# Recognition of a bacterial DOPA 4,5-dioxygenase family protein by a helical minibinder

The target was a bacterial protein of the DOPA 4,5-dioxygenase family, or possibly one domain of it. Its binding site consisted largely of loops and combined positively charged arginines with nonpolar patches.

Target sequence: MIKRFENGDETKIKYYHAHVYYGDDDTVRETAARLREKVWNKWRDKVRMGRFRDTAVGPHPQAMFQIEFDPGIFDEIVPWLMFNRDGLTILLHPDAEDPWRDHAWYPFWMGDILELRLDWLAAGNRKA

Starting minibinder, 64 residues: SYYELENKVMDAMEVLEKYLPEEEVEATDKKLIEIANKYGAETAYKEMLVVLNKVMKKNGLKLE

A model of the two together, with the target as the first chain:
């Protein structure tokens, strides 16, 4: 039996977030830093880069950085990440109305599917 | 957007992890999860920041 949430409203998407995970390996971190630079060089006026978070924090089970990007470049940046992520795991999700649903129900994963710490996200707004 | 508030919460937790004993960091993390279970996103993150700011102030810490 499929558990269902009420369908969302995609017109409420303000931005997208791509989290680039690199864990605790310095070589993987260097790969992530290169990817970050490439994305910045291609779309600097359309993206906002979060800082490197070198430990697991919040919902994230390992070290990562975030790219926030405008919906208008979705059809450019997303295919580019598919082909150019250099083996890194990426969580892509909308920034819409509800962080729990954004991370739990609406994400795309490239690479591995990591276990997010969903109870860290505001659970009181979830509708079943 | 909850993004800015979420980032401030994570920034503060990283400061606590850097400077406080693991037991105190774990106790604080449990408190944040309890807040997340009670409130909607922006209210939850605002209440989390109240807790985190008190802990930082008590210990002479600031966001970096």
């Amino acid at each position: 039996m499929i558990k269902r949430f009420e369908n969302g409203d995609e017109t409420k998407i303000k931005y997208y977030h791509a989290h680039v995970y690199y864990g605790d390996d310095d070589t993987v971190r260097e790969t992530a830093a290169r990817l970050r630079e490439k994305v910045w060089n291609k779309w600097r006026d359309k993206v906002r880069m979060g800082r490197f978070r070198d430990t697991a924090v919040g919902p994230h089970p390992q070290a990562m950085f975030q790219i926030e990007f405008d919906p208008g470049i979705f059809d450019e940046i997303v295919p580019w990440l598919m082909f150019n992520r250099d083996g890194l795991t990426i969580l892509l999700h909308p920034d819409a109305e509800d962080p729990w649903r954004d991370h739990a129900w609406y994400p795309f994963w490239m690479g591995d599917i990591l276990e997010l710490r969903l109870d860290w996200l505001a659970a009181g707004n979830r509708k079943a | 957007s909850y993004y800015e508030l979420e980032n401030k919460v994570m920034d503060a937790m990283e400061v606590l992890e850097k400077y406080l004993p693991e037991e105190e960091v774990e106790a604080t993390d449990k408190k944040l999860i309890e807040i997340a279970n009670k409130y909607g996103a922006e209210t939850a993150y605002k209440e989390m920041l109240v807790v985190l700011n008190k802990v930082m102030k008590k210990n002479g810490l600031k966001l970096e």

All structures and binding effects described here were predicted by computation, and none was measured.

In the starting model, Asp11 and Glu14 on binder helix 1 formed salt bridges with target Arg51 and Arg53. Binder Met10 lay against target Arg53, Val57 and Gly58. Binder Val9 and Ile33 met target Trp120, while binder Tyr2 and Ala41 rested on target Pro99. Each mutant was compared with its parent, the best design up to that point.

## Asn37Lys

Asn37Lys left predicted affinity essentially unchanged, and the parent was kept. Either side chain at this helix 2 position only grazed the target near Arg126. A new salt bridge between binder Asp29 and target Arg117 brought no net benefit.

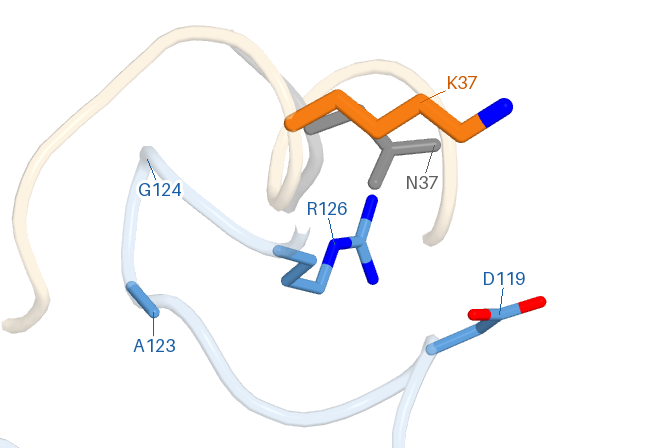
Binder Asn37Lys, with the old side chain gray and the new one orange, is shown beside target Asp119, Ala123 and Arg126 in blue. In every panel, a dashed line is a polar contact in that particular model; the description keeps to bonds found in a majority of the models.

## Glu17Gln/Lys38Asp

Glu17Gln/Lys38Asp was a better predicted binder and became the parent. On helix 1, Gln17 preserved the hydrogen bond to target Thr55 and added one to the backbone of Ala56, plausibly because an amide can donate where a carboxylate cannot. On helix 2, Lys38 had lacked a stable partner, whereas Asp38 paired with target Lys127. Binder Asp29 also bridged to target Arg117. Neither mutation could be credited separately.

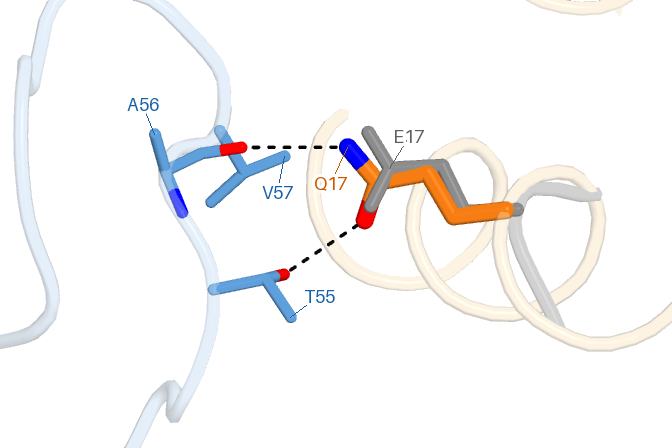
Binder Glu17Gln is shown with target Thr55, Ala56 and Val57.

## Asn7Glu

Asn7Glu was expected to make little difference to affinity and was not retained. This helix 1 position traded a hydrogen bond to target Arg53 for a salt bridge with target Arg48, while binder Tyr3 lost its packing against target Gln66.

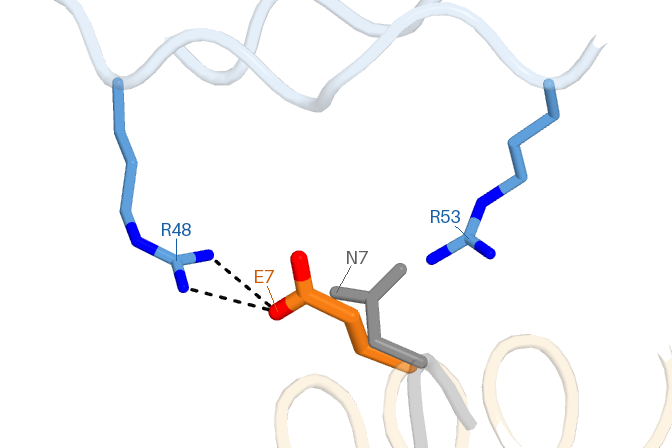
Binder Asn7Glu appears with target Arg48 and Arg53.

## Met10Gln

Met10Gln was expected to reduce affinity sharply, so the parent stood. Glutamine still lay against target Arg53 and Val57 and even hydrogen-bonded to Arg53, but no longer packed against Gly58. Elsewhere, binder Tyr45 left target Pro99 and packing around target Trp120 increased. The new hydrogen bond may not have repaid the cost of removing a polar amide from water.

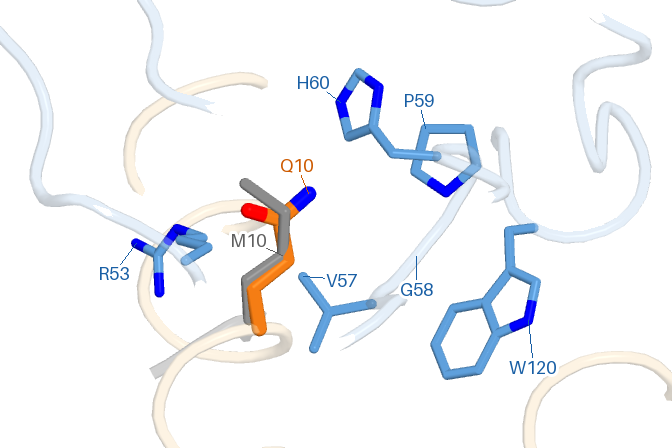
Binder Met10Gln is shown with target Arg53, Val57, Gly58 and Trp120.

## Met10Gln/Asp11Glu/Tyr39Phe

Met10Gln/Asp11Glu/Tyr39Phe was a far poorer predicted binder and was dropped. No reliable complex emerged. In the parent, Asp11 had bridged target Arg51 and Arg53, while loop residue Tyr39 only skimmed the target. Met10Gln alone could have accounted for the loss.

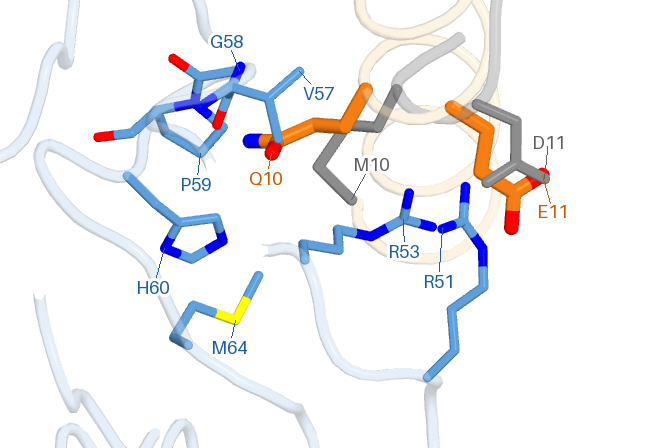
Binder Met10Gln/Asp11Glu is overlaid on the parent's pose beside target Arg51, Arg53 and Val57.

## Tyr3Met/Glu14Ala/Met48Val

A large reduction in affinity was predicted for Tyr3Met/Glu14Ala/Met48Val, which was set aside. It removed the ring that had rested on target His17, Gln66 and Glu68, along with a carboxylate paired with target Arg51 and Arg53. Binder Met48 had made only slight contact. The mutant's placement was uncertain, and the effects could not be separated.

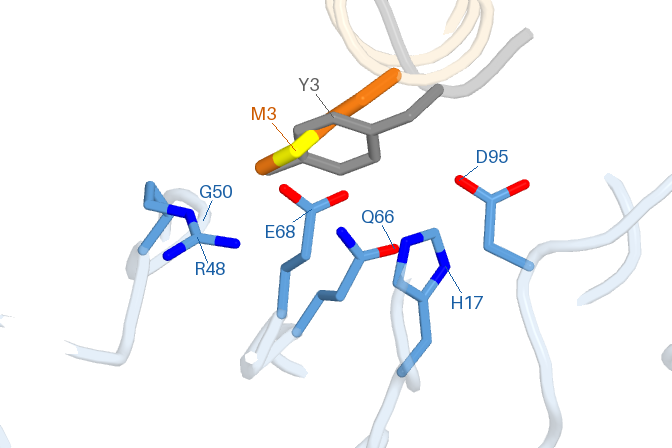
Binder Tyr3Met appears with target His17, Gln66 and Glu68.

## Tyr2Phe/Asp29Ser/Tyr39Leu

Tyr2Phe/Asp29Ser/Tyr39Leu was a much poorer predicted binder and went no further. Binder Tyr2 had covered target Pro99, and binder Asp29 had made a salt bridge to target Arg117 and a hydrogen bond to Trp120. Losing that charge may have mattered, but the model was too uncertain to show new contacts.

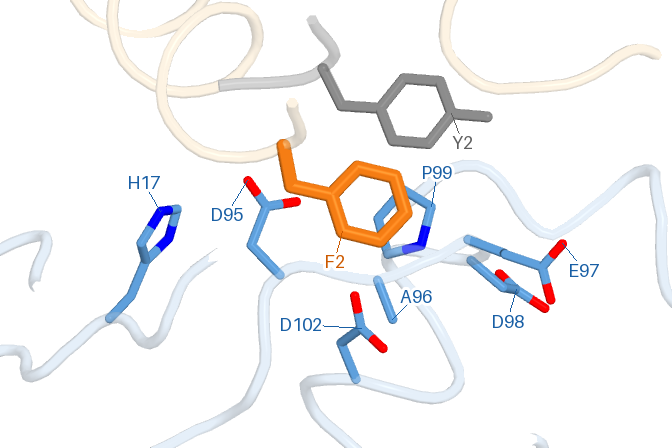
Binder Tyr2Phe is overlaid on the parent's pose near target Pro99 and Asp102.

## Met10Tyr/Met48Ile

Met10Tyr/Met48Ile was expected to reduce affinity greatly and was discarded. It had no well-defined binding mode. A rigid ring may have fitted poorly where flexible Met10 had lain along target Arg53, Val57 and Gly58, although the mutation on helix 3 could also have contributed.

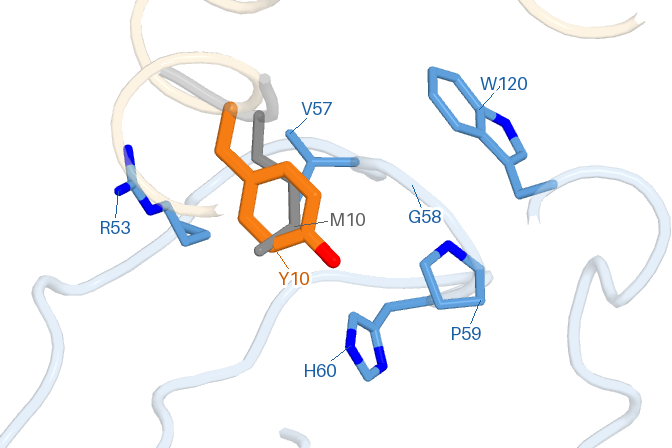
Binder Met10Tyr is shown with target Arg53, Val57 and Gly58.

## Ile33Tyr/Ala36Tyr

Predicted affinity fell steeply with Ile33Tyr/Ala36Tyr, and the parent remained. On helix 2, Ile33 had packed against target Asp119 and Trp120, and Ala36 had brushed target residues Asp119 to Ala123. The mutant could not be placed reliably, perhaps because the rings crowded this close approach.

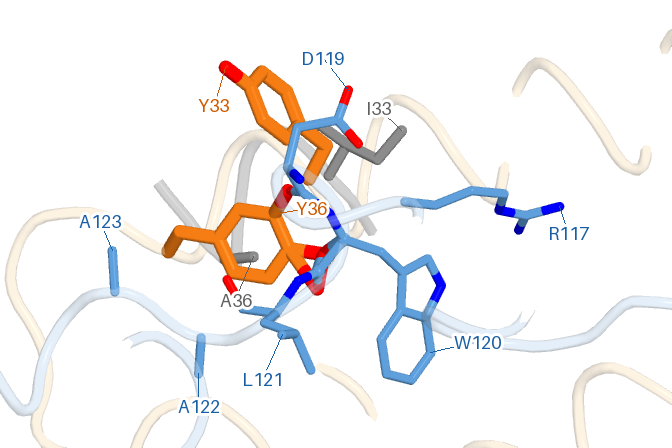
Binder Ile33Tyr/Ala36Tyr appears with target Arg117 and Asp119 through Ala123.

## Met48Arg

Met48Arg was expected to enhance affinity and was carried forward. On helix 3, methionine had scarcely reached target Trp120, whereas arginine packed against it and hydrogen-bonded to its backbone. A long side chain ending in hydrogen-bond donors probably suited this double role. Binder Tyr3 also shifted from target Gln66 to His93, Asp95 and Pro99, while binder Ala41 and Tyr45 lost their packing against that proline.

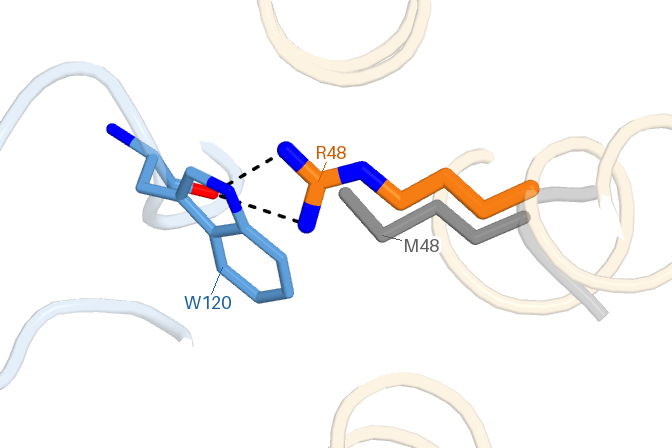
Binder Met48Arg is shown beside target Trp120.

## Met10Asp

Met10Asp gave a far poorer predicted binder and was not kept. In this parent, Met10 had contacted target Arg53, Val57, Gly58 and Trp120. No dependable complex was obtained with aspartate, suggesting that a short, charged side chain could not replace that packing, even beside an arginine.

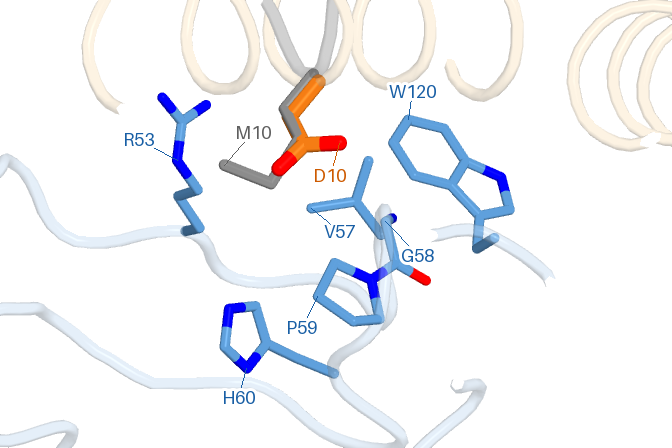
Binder Met10Asp is overlaid on the parent's pose near target Arg53, Val57 and Trp120.

## Asn7Arg/Ala12Tyr/Gln17Glu

Asn7Arg/Ala12Tyr/Gln17Glu was expected to reduce affinity and was dropped. Binder Asn7 had only grazed target Arg53, whereas Arg7 lay against target Tyr15 and paired with Glu68 and Asp95. Binder position 17 exchanged its hydrogen bonds to target Thr55 and Ala56 for a salt bridge with Arg51, and position 12 still lacked a steady partner. The new salt bridges belonged to a different, apparently less favorable binding mode.

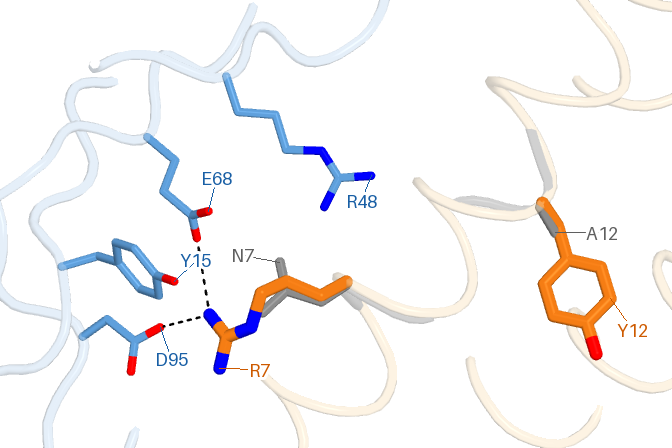
Binder Asn7Arg/Ala12Tyr appears with target Tyr15, Glu68 and Asp95, with the parent overlaid on the mutant's pose.

## Glu14Lys/Ala44Leu

Glu14Lys/Ala44Leu was a much poorer predicted binder, so the parent stayed. Binder Glu14 had paired with target Arg51 and Arg53, which would probably repel lysine. Leucine also added bulk on helix 3, where Ala44 had lightly touched target Ala122. Without a reliable complex, either explanation remained possible.

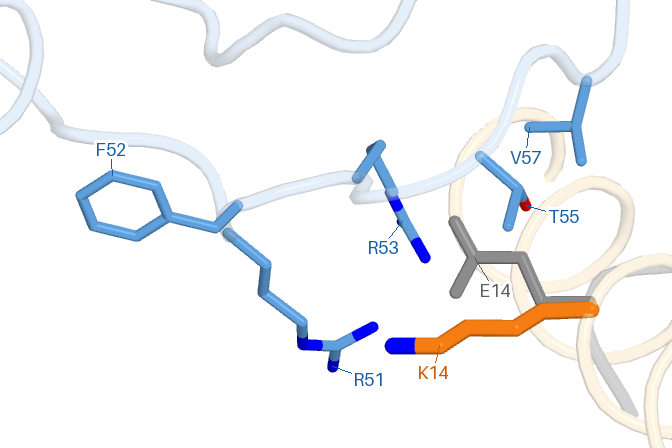
Binder Glu14Lys is shown with target Arg51, Arg53 and Val57.

## Met13Ala

Met13Ala was expected to reduce affinity severely and was discarded. On helix 1, methionine had only brushed target Val57, and alanine brushed Val57 and Trp120. Binder Tyr3 lost contacts with target Pro99 and Asp102, but other binder residues gained them. The contacts did not explain so large an effect.

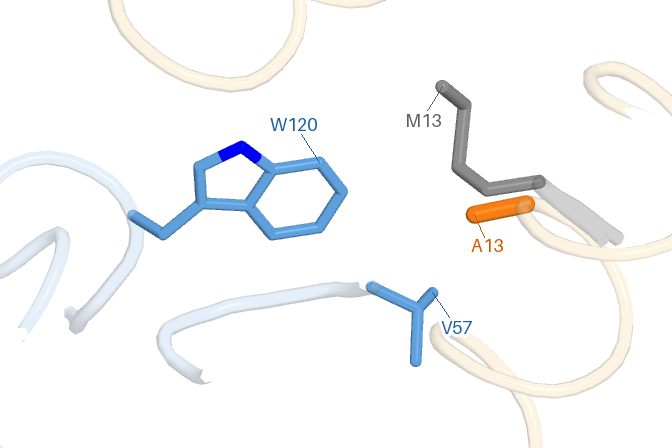
Binder Met13Ala appears with target Val57 and Trp120.

## Met10Gln/Tyr39Gln

Met10Gln/Tyr39Gln was a far poorer predicted binder and was set aside. Gln10 hydrogen-bonded to target Arg53 but retained methionine's packing only at Val57, and binder Glu14 lost its bridge to target Arg51. Binder position 39 gave up a marginal contact with target Gly124. The result resembled that of Met10Gln alone.

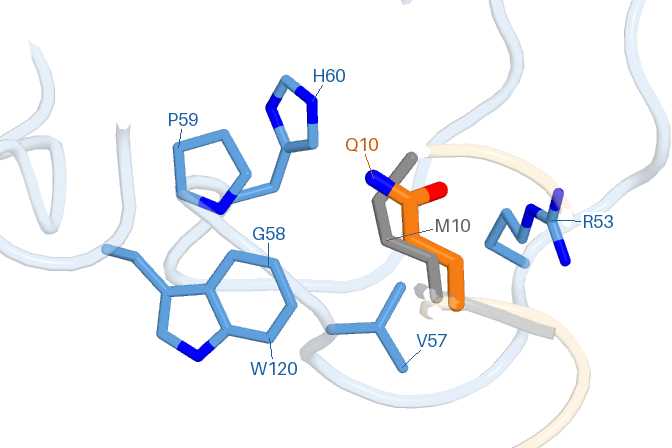
Binder Met10Gln is shown among target Arg53, Val57, Gly58 and Trp120.

## Asn37Lys

In the current parent, Asn37Lys was again roughly neutral for predicted affinity and was not adopted. Asparagine had packed against target Lys127, whereas lysine merely skimmed Ala123. Binder Ala36 gained a backbone hydrogen bond to target Ala123, and binder Tyr3 moved back to target Gln66. Gains and losses seemingly balanced.

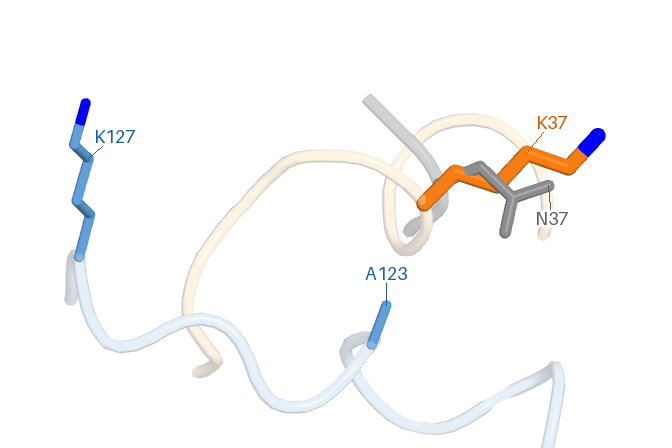
Binder Asn37Lys appears with target Ala123 and Lys127.

## Asn7Asp/Glu14Ile/Asp29Glu

Reduced affinity was predicted for Asn7Asp/Glu14Ile/Asp29Glu, and the parent was kept. Asp7 gained a salt bridge to target Arg53. Glu29 maintained the bridge to target Arg117 and packed against Trp120 instead of hydrogen-bonding to it. Ile14 preserved packing against target Arg53 and Val57 but gave up the bridges to Arg51 and Arg53, a plausible cause that was not tested alone.

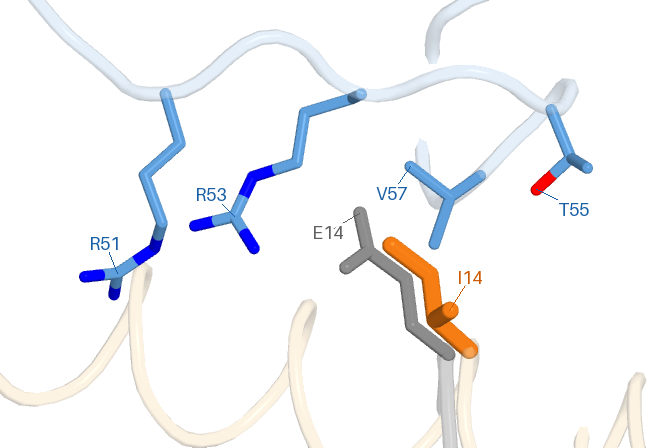
Binder Glu14Ile is shown with target Arg51, Arg53 and Val57.

## Glu6Met/Asn7Glu/Leu32Met

Glu6Met/Asn7Glu/Leu32Met was a better predicted binder and replaced the parent. Glu6 on helix 1 had hardly engaged target Pro59 and Leu121, whereas Met6 packed against target Trp120. Glu7 turned a glancing contact with target Arg53 into a salt bridge. Met32, like leucine, only grazed Trp120, to which binder Asp29 lost its hydrogen bond. The earlier neutrality of Asn7Glu hinted at a role for Met6, but Glu7 had a different partner then, so credit remained uncertain.

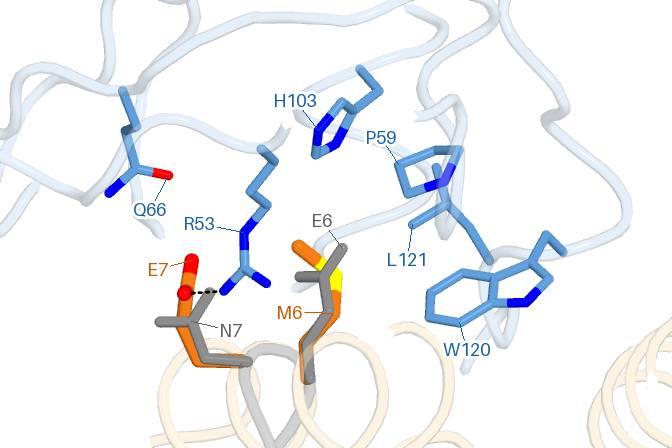
Binder Glu6Met/Asn7Glu appears with target Arg53, Pro59, Trp120 and Leu121.

## The resulting interface

The best design carried Glu6Met/Asn7Glu/Glu17Gln/Leu32Met/Lys38Asp/Met48Arg. It was a far better predicted binder than the starting design, with a confidently modelled interface.

Final sequence: SYYELMEKVMDAMEVLQKYLPEEEVEATDKKMIEIANDYGAETAYKERLVVLNKVMKKNGLKLE

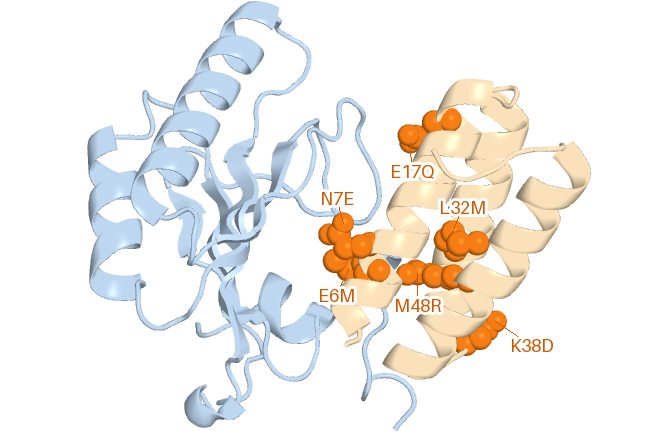
The whole final complex is shown with the target pale blue, the binder pale orange and the mutated side chains as orange spheres.

The predictions favored an acidic face on binder helix 1, with Glu7, Asp11 and Glu14 opposite the target's Arg51/Arg53 pair. Within that face they favored flexible, nonpolar methionine at position 10. Binder Gln17 offered an amide to target Thr55 and Ala56, and binder Asp29 offered a carboxylate to target Arg117.

They also favored surrounding target Trp120 with nonpolar side chains at binder positions 6, 9, 10 and 33, together with Tyr45 and Arg48. That arginine, which reached the target backbone, was the only improvement traced to a single mutation. Aromatic binder residues Tyr2 and Tyr3 covered target Pro99.

The clearest changes to avoid were glutamine or aspartate at binder position 10 and alanine at 13. Combined mutants argued, less directly, against removing the negative charge at 14 or placing large rings at 33 and 36. Extra hydrogen bonds or salt bridges did not improve predicted affinity when Met10's packing or the binding mode was lost.